# A helical minibinder for a Pilibacter termitis nucleotidyl transferase domain

The starting design is a 91-residue minibinder that lays helices 2 and 3 against a polymerase nucleotidyl transferase domain-containing protein from Pilibacter termitis.

Target sequence: MVYTIEEIKEKVKPIAKKYHVKEMYLFGSYARGTATDSSDLDFVVVGNLKRMIPISIDLQETFHLENDVLSEEQMNTMSSPIGRKIKEDFEREKVIVYEE

Starting design: DDDDDEEEIAEILIGVLSIAIRILEELRDKMKLKNSKKFVNFYIEDFEELREEIEEDGKVDPEYASMEIAKIAIMIAIAIIFLEMDEELNQ

A model of the two together, with the target as the first chain:
């Protein structure tokens, strides 16, 4: 099953509210529209670094998919060649899925 | 003279990255939740790849190195927060 962006927004909303997240972004294959049944969900969370682990757990339980969840702080501190590529791809393809 | 300084700074940054990786590995080993370890493993991999890049280049601009050391310190602080969060969830 491949979630639509609207389904993702709907399911993310209670989690983002629970943890008082300022913004959440989708990136990767779901944001590009190339997701398959085996694709991970890739998110960036803004505004609650201290609760990133329970946010990740709640997302996994909600979607029943593996997720790659990064904080804004983590996205901004990656410096390796792969990390720089992830940052570039994120800026080009990000889709806002929650904003308080 | 500038090249010599950049080579010495590269060696310092490689050493800082090596220490940071070891610290992150010790923090990860104290964690119990798979989700917590995943956050830390991501950084260990980023630091390992950065170290390889610097080792290949052999020199580093001093201002870049200063920024990277600051980022490394922030990342360790974040990993400590993740360990505290992991411990909270397991009590």
């Amino acid at each position: 099953m491949v979630y639509t962006i609207e389904e993702i927004k709907e399911k993310v909303k209670p989690i983002a509210k629970k943890y008082h997240v300022k913004e959440m972004y989708l990136f990767g294959s779901y944001a590009r529209g190339t997701a398959t049944d085996s694709s991970d969900l890739d998110f960036v969370v803004v505004g609650n670094l201290k609760r990133m682990i329970p946010i990740s757990i709640d997302l996994q339980e909600t979607f029943h998919l593996e997720n790659d969840v990064l904080s804004e702080e983590q996205m901004n501190t990656m410096s390796s060649p792969i990390g720089r590529k992830i940052k570039e791809d994120f800026e080009r393809e990000k889709v806002i899925v929650y904003e308080e | 003279d500038d090249d010599d300084d950049e080579e010495e700074i590269a060696e310092i940054l490689i050493g800082v990255l090596s220490i940071a990786i070891r610290i992150l590995e010790e923090l990860r080993d104290k964690m119990k939740l798979k989700n917590s370890k995943k956050f830390v493993n991501f950084y260990i991999e980023d630091f390992e790849e950065l170290r390889e890049e610097i080792e290949e280049d052999g020199k580093v601009d001093p201002e870049y190195a200063s920024m990277e050391i600051a980022k490394i310190a922030i990342m360790i602080a974040i990993a400590i927060i993740f360990l505290e969060m992991d411990e909270e969830l397991n009590q």

Every structure and binding outcome here is a computed prediction, not an experimental measurement.

The binder's Phe39 and Phe82 cover the target's Met52 and Ile53, while its Phe42 rests on the target's Leu70, Met78 and Ile86. Binder Asp46, Glu49, Glu68 and Lys71 hydrogen-bond to the target's Ser79–Ser80 loop. All swaps are in the binder, and each mutant is built on and compared with the running best, initially this design.

## The faces of helices 2 and 3

For this binder, Phe39Tyr with Phe42Leu is predicted to be binding-neutral. Tyr39 keeps target Ile53 and hydrogen-bonds to the backbone of target Val69, but leaves Met52, Ser56 and Gln74. The smaller Leu42 retains only target Met78. The new bond may offset the lost packing, and the starting design stays.

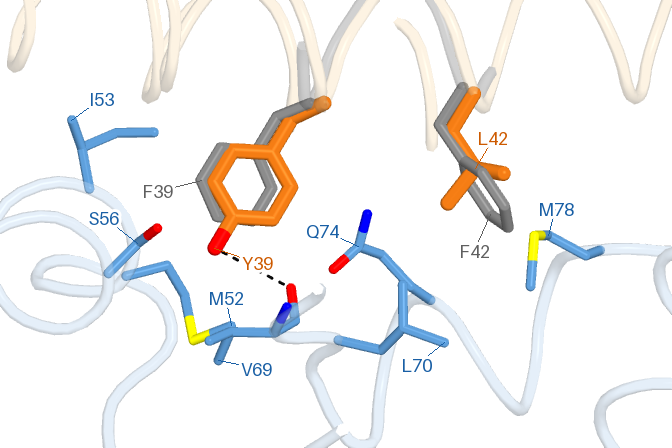
Phe39Tyr and Phe42Leu near target Met52, Ile53, Val69 and Met78, with old side chains gray, new ones orange and target residues blue. Throughout, dashed lines are the polar contacts of just the one model drawn; a bond that most other predictions lack is treated as absent in the text.

Glu49Arg with Phe82Leu is computed to be unfavorable for binding. Glu49 originally hydrogen-bonds to target Ser80, and Phe82 spans target Leu49, Met52, Ile53 and Gln74. The mutant cannot be placed reliably, so either the reversed charge or the missing ring could be responsible.

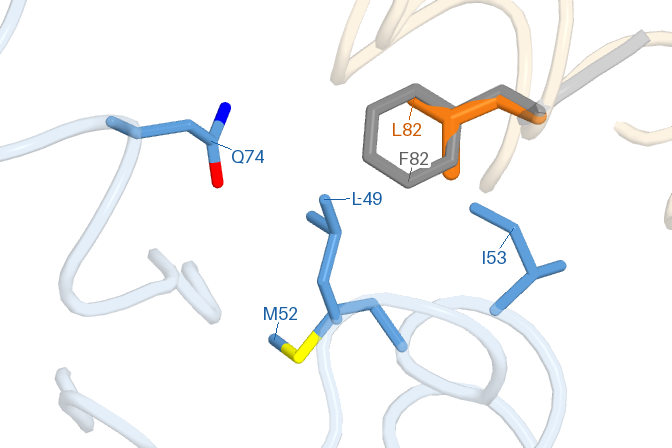
Phe82Leu beside target Leu49, Met52, Ile53 and Gln74.

The double mutation Lys38Leu and Asp46Arg is predicted to compromise affinity severely. Its pose is uncertain, but we know what it replaces. Lys38 forms a salt bridge with target Asp68 and bonds to the Asn67 backbone, which leucine's side chain cannot do. Asp46 hydrogen-bonds to the backbone of target Ser79 and Ser80, a job suited to an acceptor rather than a donor such as arginine.

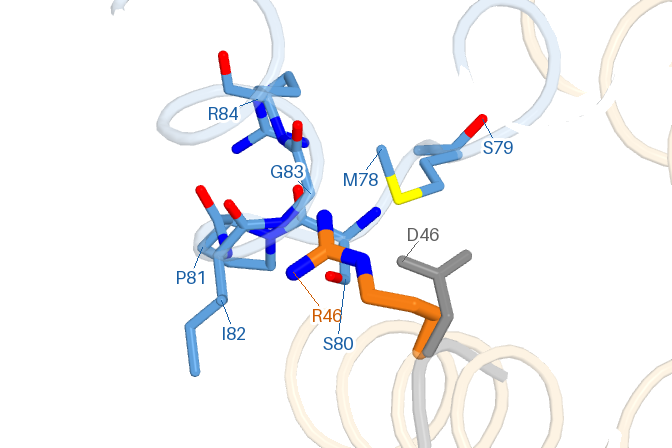
Asp46Arg overlaid on the earlier design's pose, beside target Met78, Ser79 and Ser80.

Phe82Tyr is modelled as binding-neutral for this binder and is not retained. The ring still covers target Leu49, Met52 and Ile53, but loses Gln74, and the added hydroxyl finds no partner on the target.

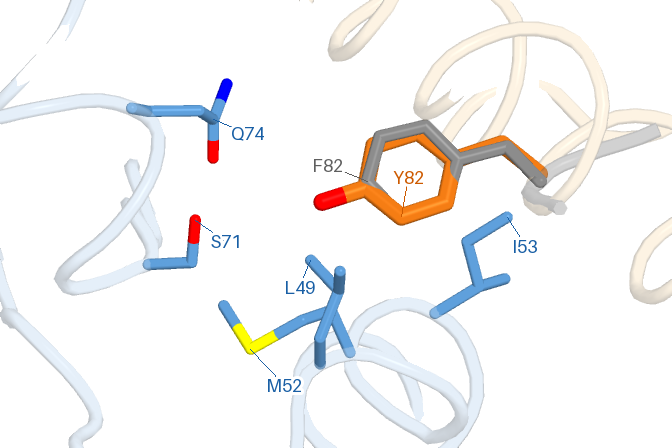
Phe82Tyr among target Leu49, Met52, Ile53, Ser71 and Gln74.

## Along helix 2

Glu53Asp is expected to be neutral for binding. The shorter acid still touches target Pro81 but gives up the salt bridge to target Arg84, suggesting that this bridge contributes little.

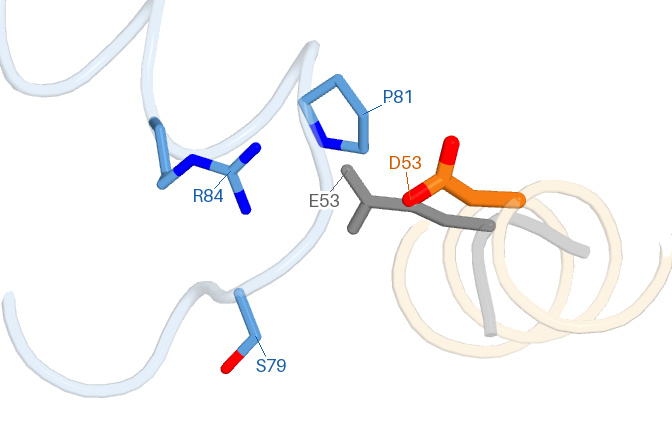
Glu53Asp near target Pro81 and Arg84.

The Leu50Ala mutation is predicted to spare affinity. Alanine touches target Ser79 and Ser80 just as leucine does, so the extra bulk seems unnecessary against these small polar residues. The starting design remains the running best.

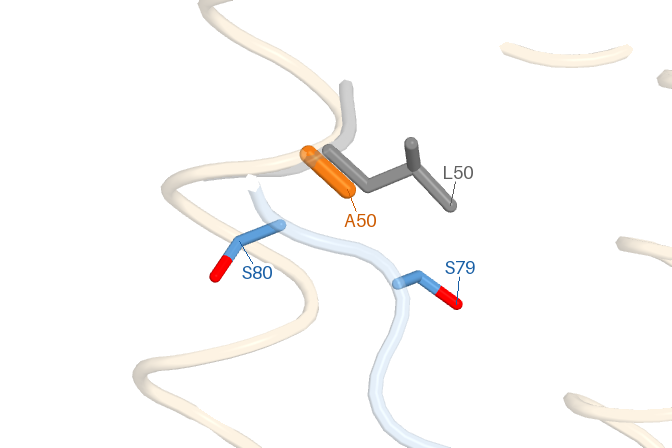
Leu50Ala beside target Ser79 and Ser80.

Together, Ser36Trp and Tyr43Arg are predicted to hinder binding greatly. Before the swaps, Ser36 only grazes target Ile53 and Tyr43 lies against target Gln74. No trustworthy pose emerges afterward. Tryptophan might crowd the interface, or arginine might bury a charge, but this mutant cannot separate the two.

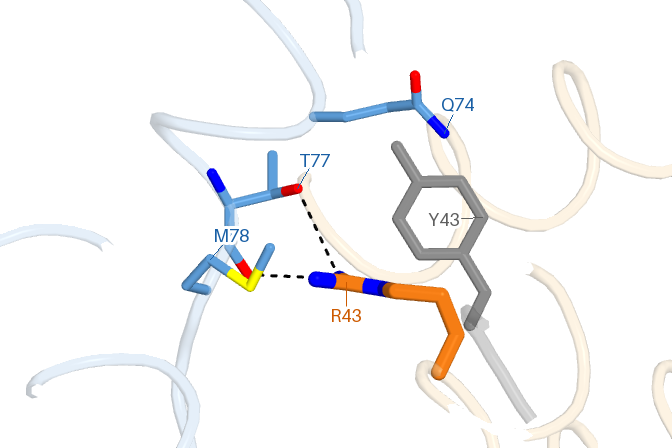
Tyr43Arg near target Gln74, Thr77 and Met78.

## The target's Leu49–Pro54 stretch and serine loop

Glu49Ser with Met85Gln is computed to be favorable for binding, and this mutant becomes the running best. Met85 offers only packing, against target Lys50 through Pro54. Gln85 keeps most of that and hydrogen-bonds to the backbone of target Leu49, Lys50, Met52 and Ile53. An amide both donates and accepts, which suits exposed backbone.

Ser49 still touches target Ile82 but drops the bond to Ser80, and binder Asp46 loses its bonds to the loop's backbone. Gln85 is the likelier source of the gain, though neither swap is tested alone.

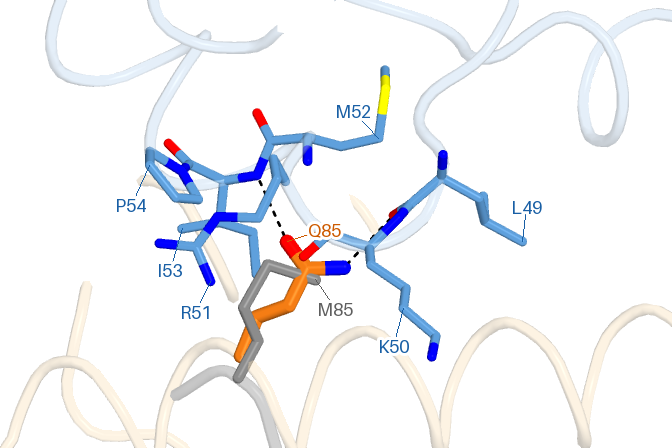
Met85Gln along target Leu49, Lys50, Arg51, Met52, Ile53 and Pro54.

The double mutation Ser36Gly and Phe82Leu is predicted to compromise affinity. Gly36 largely lets go of target Ile53, while Leu82 keeps only Ile53, abandoning target Leu49, Met52 and Gln74. Both mutants containing Leu82 fare worse, which suggests a need for the ring, although glycine may also loosen helix 2.

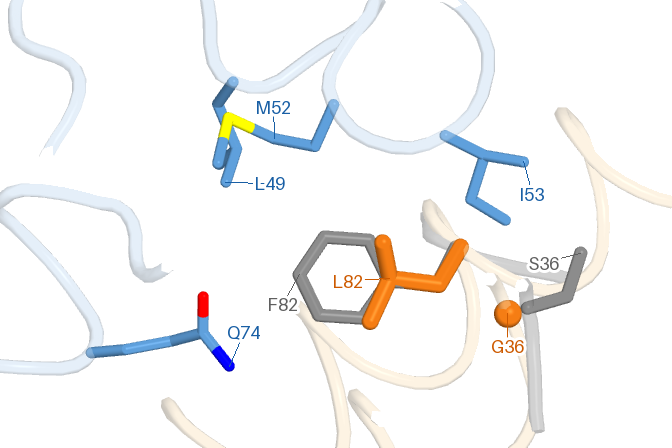
Phe82Leu and Ser36Gly near target Leu49, Met52, Ile53 and Gln74.

For this binder, Asp46Glu is predicted to help binding, and it joins the running best. Asp46 at this stage touches target Met78 and bonds to Ser80. Glu46 keeps both, packs against Ser80 and restores the bonds to the Ser79 and Ser80 backbone. The extra methylene apparently brings the same charge within reach of the loop's amides.

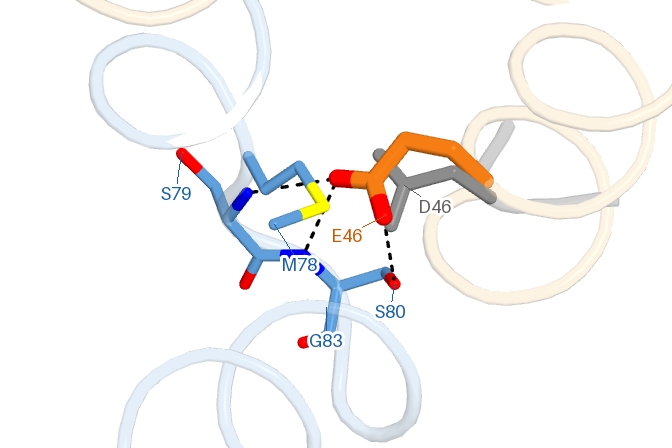
Asp46Glu beside target Met78, Ser79, Ser80 and Gly83.

## Around target Thr77

Lys71Tyr is modelled as strongly unfavorable for binding. Lys71 lies on target Thr77 and hydrogen-bonds to Ser79, whereas tyrosine keeps only the packing. Binder Met75 also loses target Thr77, and binder Phe82 loses target Leu49 and Gln74. A rigid ring here may push helix 3 out of place.

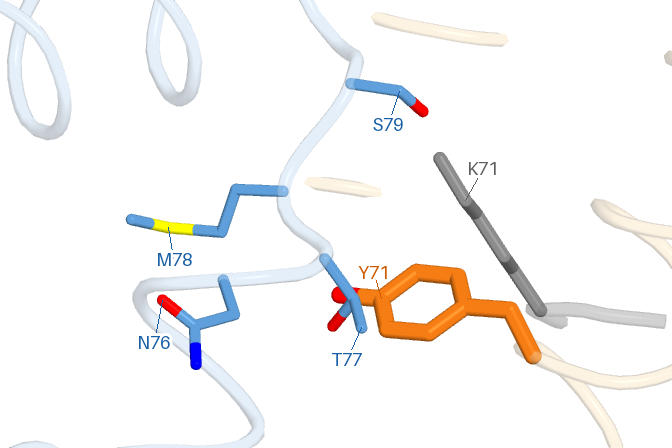
Lys71Tyr near target Thr77 and Ser79.

The double mutation Glu46Arg and Lys71Leu is predicted to compromise affinity sharply. Arg46 keeps a bond to target Ser80 but loses the backbone bonds and the packing on Met78. Leu71 hardly reaches target Thr77 or Ser79. Both Arg46 mutants thus suffer badly, consistent with a loop that prefers an acid.

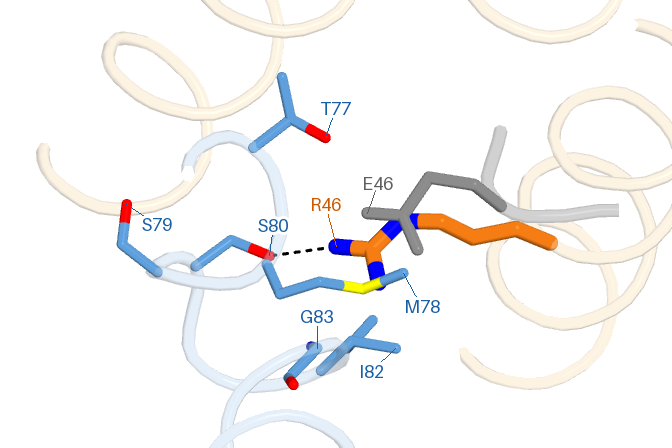
Glu46Arg beside target Met78, Ser79 and Ser80.

Leu33Ile with Lys71Leu is expected to be binding-neutral, leaving the running best unchanged. Binder residue 33 only brushes target Ile57 in either form. Leu71 rests on target Thr77 without bonding to Ser79, so that bond appears dispensable. This points to Arg46 as the main problem in the previous mutant, and to ring bulk as the problem with Tyr71.

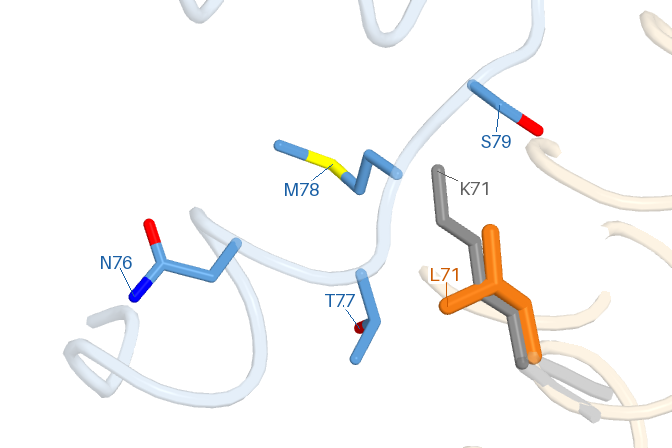
Lys71Leu near target Thr77 and Ser79.

## Around target Met52 and Gln74

Tyr43Ile with Phe82Tyr is computed to be favorable for binding, and both swaps enter the running best. Ile43 mostly withdraws from target Gln74. Tyr82 gives up target Ile53, keeps Leu49, Met52 and Gln74, and now hydrogen-bonds to Ser71 and Gln74. Binder Ile74 and Met75 gain packing on target Thr77 and Gln74, respectively.

Recall that Phe82Tyr alone is predicted neutral in the starting design. The smaller Ile43 may let helix 3 settle so that the hydroxyl finds partners, but the swaps adopted in between could also matter.

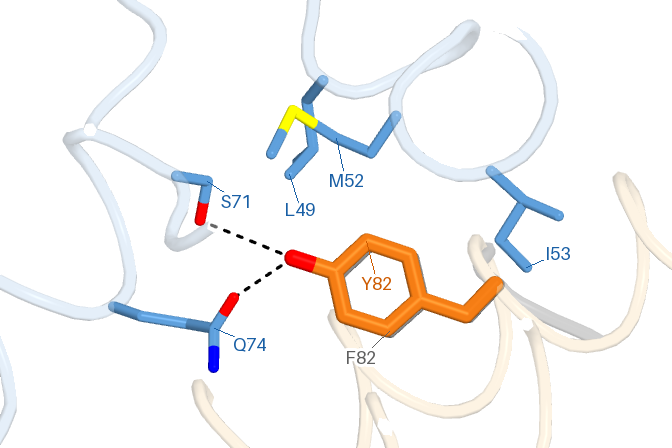
Phe82Tyr among target Leu49, Met52, Ser71 and Gln74.

The double mutation Phe39Met and Lys71Asn is predicted to spare affinity and is not adopted. Met39 holds target Met52 and Ile53 but loses Ser56 and Val69. Asn71 stays on target Thr77 and bonds to its backbone instead of to Ser79, an apparently even trade.

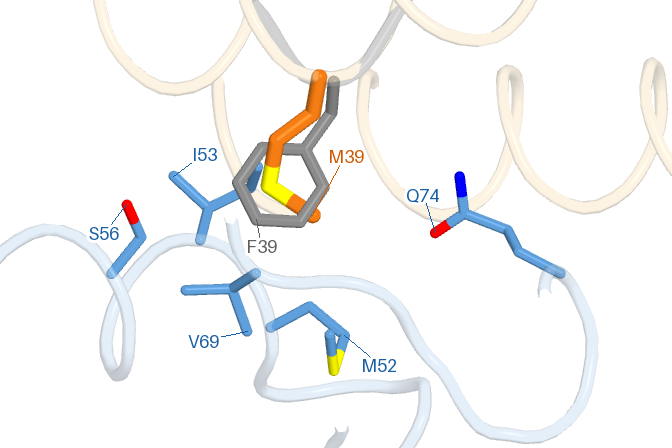
Phe39Met near target Met52, Ile53, Ser56 and Val69.

For this binder, Phe39Met alone is also modelled as binding-neutral, so Phe39 stays. Methionine again covers only target Met52 and Ile53, and binder Lys71 loses its bond to target Ser79. A flexible hydrophobic side chain seems sufficient at position 39.

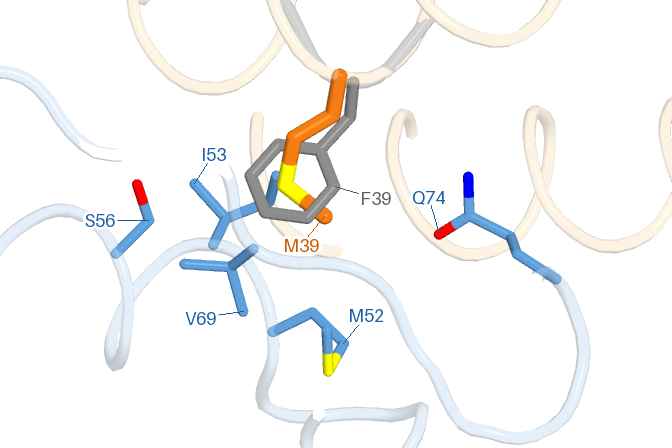
Phe39Met alone, beside target Met52, Ile53, Ser56 and Val69.

## The whole interface

The best design carries Tyr43Ile, Asp46Glu, Glu49Ser, Phe82Tyr and Met85Gln. It is predicted to bind far better than the starting design, with a confidently modelled interface.

Final design: DDDDDEEEIAEILIGVLSIAIRILEELRDKMKLKNSKKFVNFIIEEFESLREEIEEDGKVDPEYASMEIAKIAIMIAIAIIYLEQDEELNQ

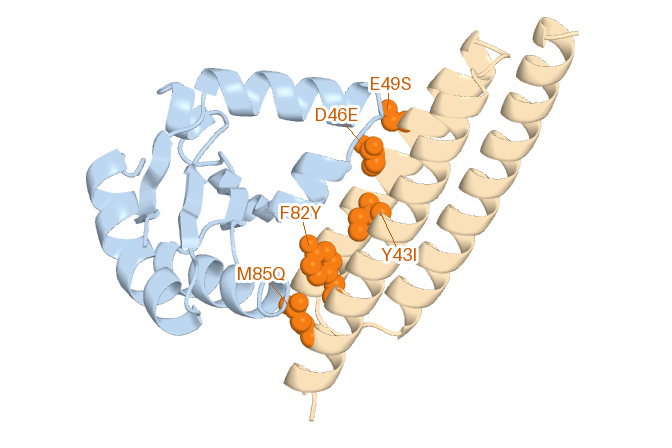
The final complex, with the target pale blue, the binder pale orange and side chains that differ from the start as orange spheres.

The predictions favor a hydrophobic center flanked by hydrogen bonds to the target's backbone. The clearest preference is for glutamate at binder position 46, facing the target's serine loop. Glutamine at 85, adopted with Ser49, suits the backbone from target Leu49 to Ile53. Position 82 appears to need an aromatic ring over target Leu49 and Met52, with tyrosine favored alongside Ile43. Position 39 takes several large side chains against target Ile53, and 42 stays hydrophobic against target Met78.

Binder positions 50 and 53 tolerate shorter side chains, and 71 accepts lysine, leucine or asparagine. The predictions argue against tyrosine at 71 and, from paired swaps, against arginine at 46 and leucine at 82. Lys38Leu, Glu49Arg, Tyr43Arg, Ser36Trp and Ser36Gly also deserve caution, though each appears only alongside another suspect swap.